# Fitting a minibinder to an acidic helix on a phosphoesterase

An exposed helix that mixes acidic and greasy side chains poses a chemical problem. A binder has to cover the hydrocarbon without leaving the carboxylates stripped of both water and partners. Our target, a phosphoesterase from Bacillota, presents such a site to an 86-residue minibinder.

Target sequence: MKIGVISDTHMPRRGKSLPPVLWEVFQEVDLILHAGDVVEAGVLLDLETIAPVEAVAGNMDSGELAFRLPRKKILHVGGKRIGLVHGDGSSSTTLGRAILAFAQDQPDCIVFGHSHQPFNQVMNGVLMFNPGSCTDPRREPRPSCGLLHVKEGEIRGEIIYFERA

Starting binder: MNYEAYDAVKKRALKLFREYRKKMLRAEKSDFEKYYEEFARRNEELYIEAMGEAVGESEEYRRAVRELFEYLKNFFLGLYRSRLAQ

In silico complex, binder last:
Amino acid sequence: MKIGVISDTHMPRRGKSLPPVLWEVFQEVDLILHAGDVVEAGVLLDLETIAPVEAVAGNMDSGELAFRLPRKKILHVGGKRIGLVHGDGSSSTTLGRAILAFAQDQPDCIVFGHSHQPFNQVMNGVLMFNPGSCTDPRREPRPSCGLLHVKEGEIRGEIIYFERA
Amino acid sequence: MNYEAYDAVKKRALKLFREYRKKMLRAEKSDFEKYYEEFARRNEELYIEAMGEAVGESEEYRRAVRELFEYLKNFFLGLYRSRLAQ
């Protein structure tokens, strides 16, 4: 099972679209996770043309998006439990807030965003995974997205870097 | 507007779209027009059904359904043209 992972798309209403290379990277995914800061609802519809999408609200999401999207979610995929949260807040680090959001849940993997920094590391038996941003990499040299591979009782993350369009 | 009903319509529309997206991406050139015409016909049939179900809903609901189907129609047309250009 292959899962596309994207976050912090921050797309203005006009003049921007998801990077075309994303359609190749996610071509064979079974599910897409969006870790928040969608900003424009059309992003979710674009992704839904590829595969089913599960999303959470981030700190930049407002109006109907903020109303309809959960703040965190637990998904059951291929015998694994995946926590999905944006990781925003006023105390601690983004990583720390993501860990704390699922402190009582014992997930196999936590997917988060907010920092725009890709992260792919097992910590205390939990895969901590941030895909970075495909449209707004901030201080990262290149935009990114992610893939999660769920197979035979294992979950593995992969960060995919590409050129800015 | 009736978000539950709208989400059910969207799920049906996207299921049809994904079916034909896969067919178009995997198709030989001789089948591009066939899959485009099949999608266009089935998408229009689903749109007509959805708008029939929308008679008692708000104008906001009906507008959202129209915009959804127009978006998917235009998106698939773009995919078809992209395949023809290869």

Binder helices 1 and 3 meet the target helix carrying L45, D46, E48 and T49, with target W23 to one side and E64 and R68 to another. Every structure and binding change here is computed by a model, not measured. Each mutant changes two binder residues and is compared with the baseline, the best design so far.

## Around the target's central helix

Q: What do F17R and Y71W do?

A: Predicted binding is much weaker. In the baseline, F17 rests on target T49, while Y71 covers target L45 and hydrogen-bonds to D46. The model cannot place the mutant reliably, so neither new side chain has contacts to interpret.

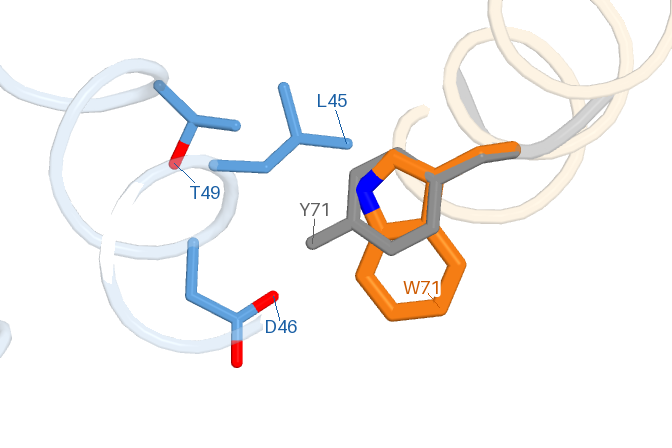
Y71W overlaid on the earlier design's pose near target L45, D46 and T49, with the old side chain gray, the new one orange and target residues blue. These views use one predicted model apiece and draw its polar contacts as dashes; some don't hold up in repeat predictions, and the text doesn't count them.

Q: How about R18M with R26L?

A: This mutant is expected to be a weaker binder. R18 hydrogen-bonds to the backbone of target E48 and lies over the loop residues A51 and P52. Methionine cannot donate that bond and shifts to T49 and I50, which may explain the loss. Position 26 has little target contact either way.

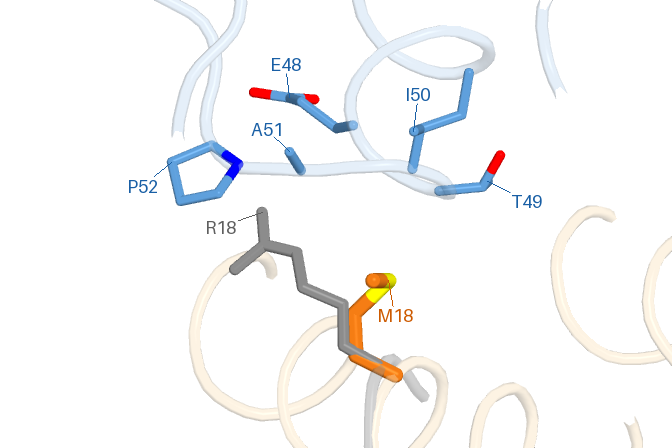
R18M beside target residues E48 through P52.

Q: What follows from L14G and F17L?

A: The pair is predicted to impair binding severely. L14 spans target L45, E48 and T49, whereas glycine only grazes E48. L17 still reaches T49, but binder R21, L68 and F75 lose their contacts. Glycine probably leaves a hole and may loosen helix 1.

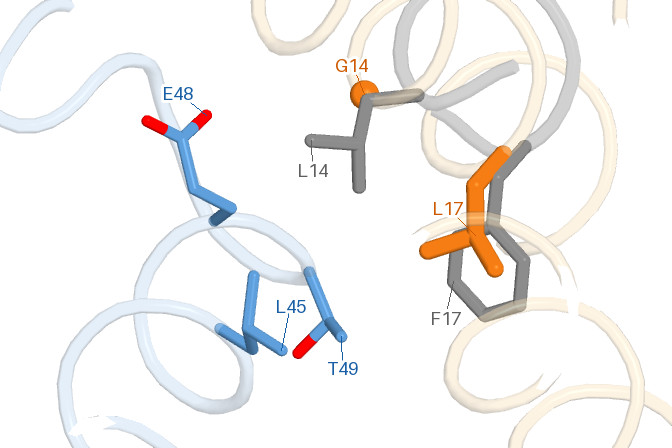
L14G and F17L facing target L45, E48 and T49.

Q: On helix 3, how do Y71M and F75W fare?

A: Predicted binding is weaker. M71 keeps the contact with target L45 but lacks tyrosine's hydrogen bond to D46. W75 lies against D46 instead of target W23. The acid thus seems to trade a polar partner for a bulky neighbor.

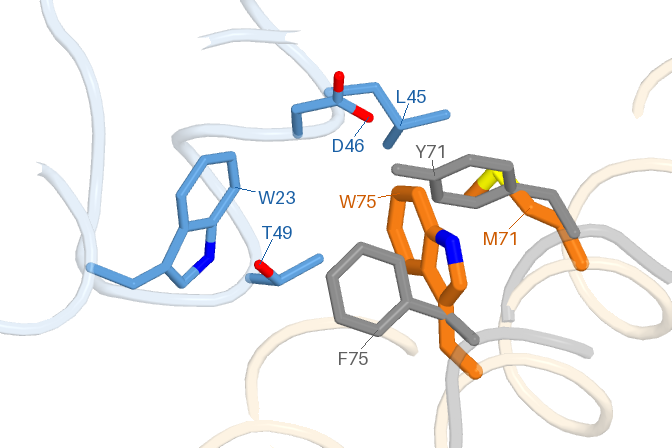
Y71M and F75W near target W23, L45, D46 and T49.

Q: What happens with K10M and L14K?

A: They are predicted to destabilize the complex greatly. The changes remove K10's salt bridge to target E48 and put a charge where leucine covered L45. Either could matter, but the model finds no dependable placement that would tell us more.

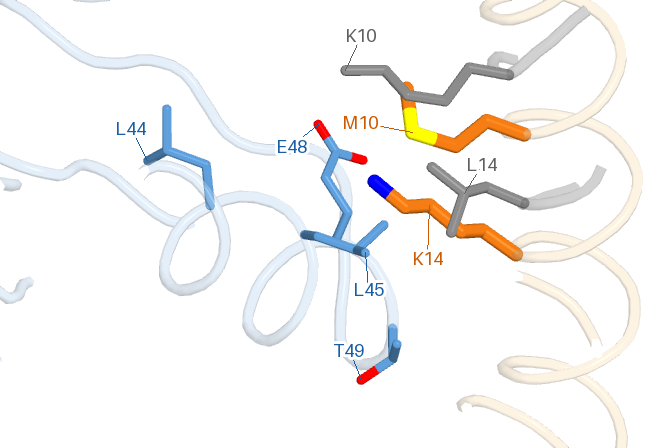
K10M and L14K near target L44, L45, E48 and T49.

## The flanks and the acidic side chains

Q: What is the effect of Y3W with F75H?

A: This mutant is expected to be a stronger binder, and it becomes the baseline. W3 keeps tyrosine's contacts with target E64 and R68 and adds a hydrogen bond to E64. H75 stays against target W23 and gains a hydrogen bond to T49. Both rings offer an NH group, which may suit these partly polar flanks, though their contributions cannot be separated.

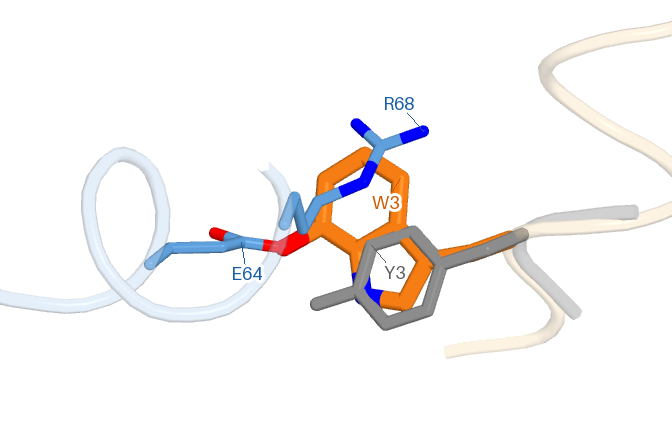
Y3W beside target E64 and R68.

Q: Where do K10R and H75W take us?

A: The pair is predicted to impair binding. R10 preserves the salt bridge to target E48. W75 still touches W23 and T49 but loses the hydrogen bond to T49, suggesting that a compact polar ring fits better here.

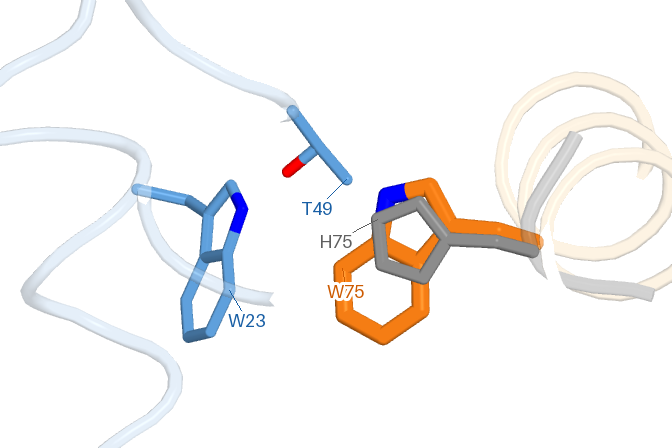
H75W next to target W23 and T49.

Q: What about R18W and Y71R?

A: Predicted binding is stronger, and both changes join the baseline. W18 retains the bond to target E48's backbone and the contacts with A51 and P52, while leaving T49 and I50. R71 lies along target G42 and L45 and replaces a hydrogen bond to D46 with a salt bridge.

Nearby, binder H75 moves its hydrogen bond from T49 to D46, and L14 loses touch with L45 and T49. Better pairing of D46 plausibly helps, though W18 may contribute too.

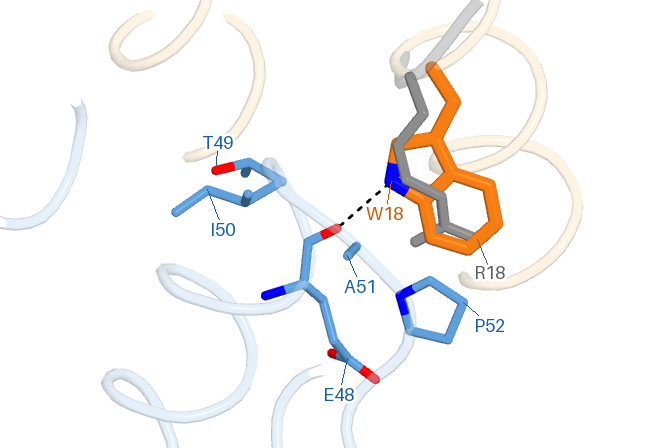
R18W beside target residues E48 through P52.

Q: How does the complex respond to D7E and K10M?

A: It is predicted to be far less stable. E7 keeps the salt bridge to target R68, but M10 touches L45 in place of pairing with E48. That lost charge pair is the likelier cause.

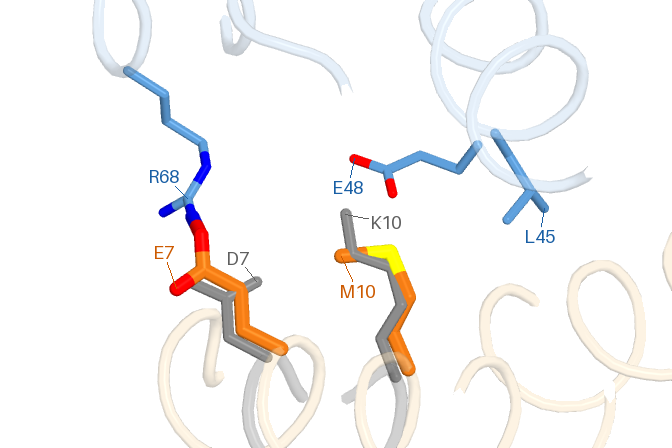
D7E and K10M near target L45, E48 and R68.

Q: And D7Q with L68Y?

A: We expect a weaker binder. Neutral Q7 gives up the salt bridge to target R68. Binder Y68 stays on L45 and adds a hydrogen bond to E48, while R71 loses contact with G42. The new bond apparently cannot offset the losses.

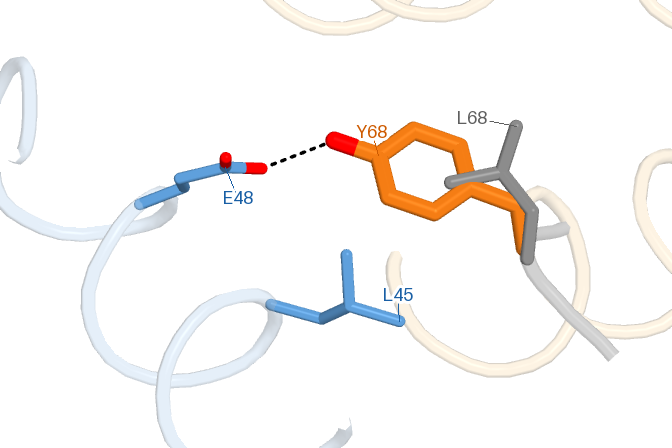
L68Y next to target L45 and E48.

Q: What comes of K15I and R71Y?

A: Predicted binding is weaker. Position 15 has no lasting target contact in either form. Y71 reduces the salt bridge with target D46 to a hydrogen bond, and H75 swings back to T49. This points toward a preference for positive charge beside D46.

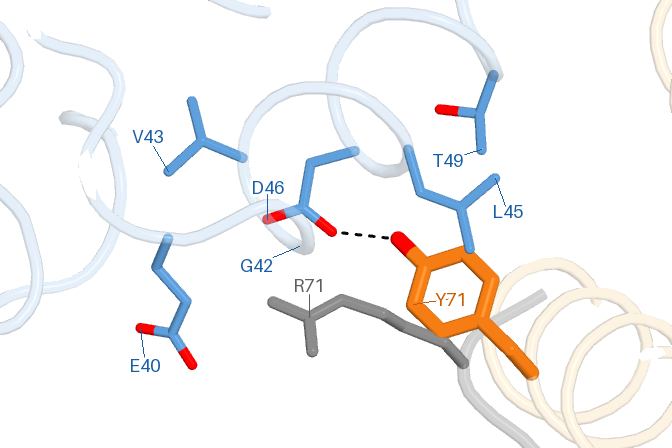
R71Y near target G42, L45, D46 and T49.

Q: What do D7W and R71Q bring?

A: They are predicted to destabilize the complex markedly. W7 lies against target E64 and R68, and Q71 keeps only the L45 contact. The salt bridges to R68 and D46 both vanish, and surface contact alone seems a poor substitute.

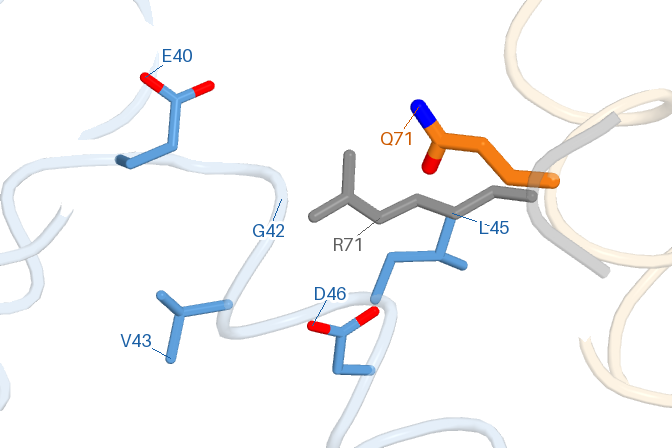
R71Q near target G42, L45 and D46.

## The surface around target E48 and T49

Q: How do F17M and R21I perform?

A: This mutant is expected to be a much weaker binder. M17 still meets target T49. R21 reaches I50 and hydrogen-bonds to the backbone of Q27, but the shorter isoleucine only brushes T49. Binder H75 also leaves D46, and binder E60 approaches the like-charged target E64, so the cost may be spread widely.

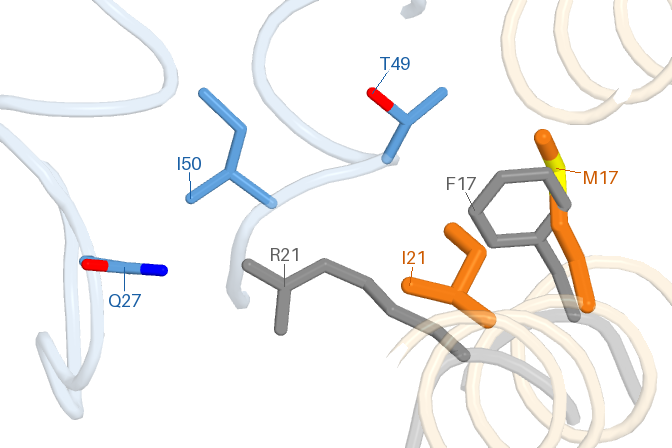
F17M and R21I near target Q27, T49 and I50.

Q: What is the result of F17Y with L72R?

A: Predicted binding is far weaker. Y17 keeps the contact with target T49, and R72 replaces a glancing touch on L45 and T49 with a salt bridge to E48. These contacts do not explain the drop. Perhaps the added polar groups are costly to bury.

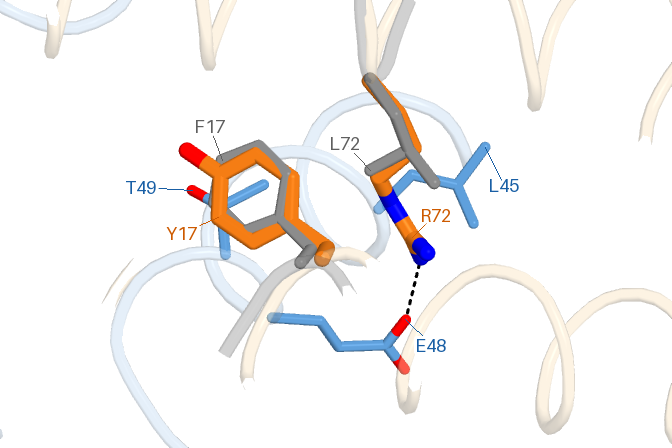
F17Y and L72R near target L45, E48 and T49.

Q: Where do W3Y and L14K lead?

A: The pair is predicted to impair binding sharply. Y3 touches target E64 and R68, as tryptophan does. K14 adds a salt bridge to E48, yet binder R21 loses Q27 and I50. A charge at 14 may disturb how helix 1 sits.

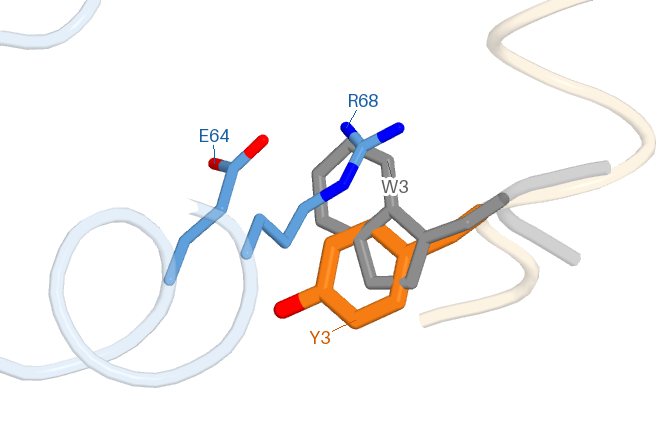
W3Y beside target E64 and R68.

Q: What about L68T and L72K?

A: Expect a much weaker binder. Binder T68 scarcely reaches target L45. K72 pairs with E48, while K10 loses that salt bridge and R21 loses Q27 and I50. The new lysine appears to displace an existing partner, and threonine offers L45 little cover.

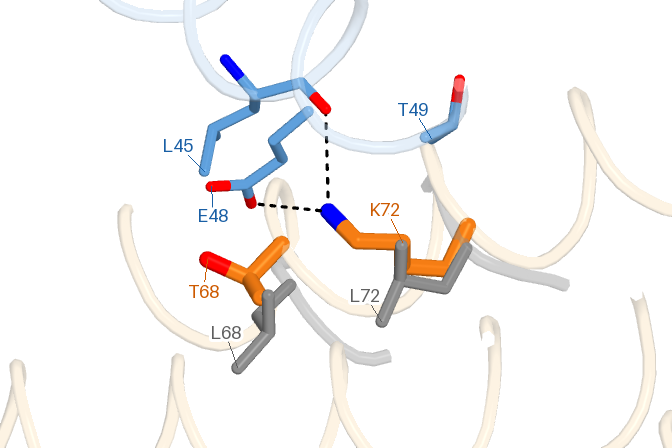
L68T and L72K near target L45, E48 and T49.

## What this target wants

The best design carries Y3W, R18W, Y71R and F75H. Its interface is modelled with confidence, and its predicted binding is much stronger than the start's.

Final binder: MNWEAYDAVKKRALKLFWEYRKKMLRAEKSDFEKYYEEFARRNEELYIEAMGEAVGESEEYRRAVRELFERLKNHFLGLYRSRLAQ

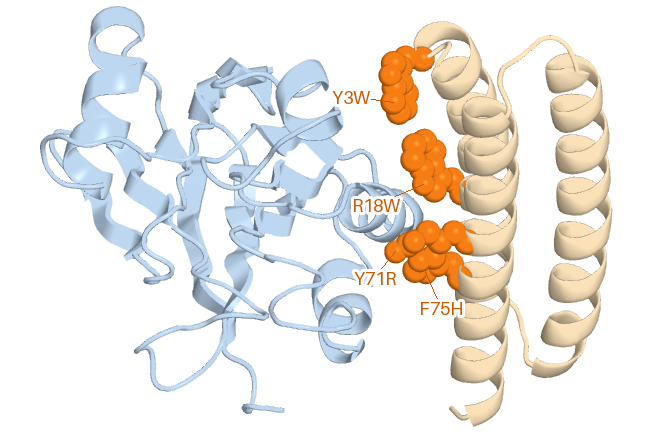
The final complex, with the target pale blue, the binder pale orange and the changed side chains as orange spheres.

Because the changes come in pairs, preferences at single positions are inferences. The predictions favor three charge pairs: binder D7 with target R68, K10 with E48, and R71 with D46. They favor nonpolar side chains in the middle, with binder L14 against E48, F17 on T49 and L68 on L45.

Around the edges, they favor side chains that can both cover surface and donate a hydrogen bond. These are binder W3 by target E64 and R68, W18 at the E48 backbone and the adjoining loop, R21 toward Q27 and I50, and the compact H75 by W23 and D46.

The predictions argue against glycine at 14, tryptophan at 75, replacing F17, and removing the established charge pairs. They also disfavor extra positive charges at 14 or 72: every such mutant has much weaker predicted binding, even when it forms a new salt bridge to target E48.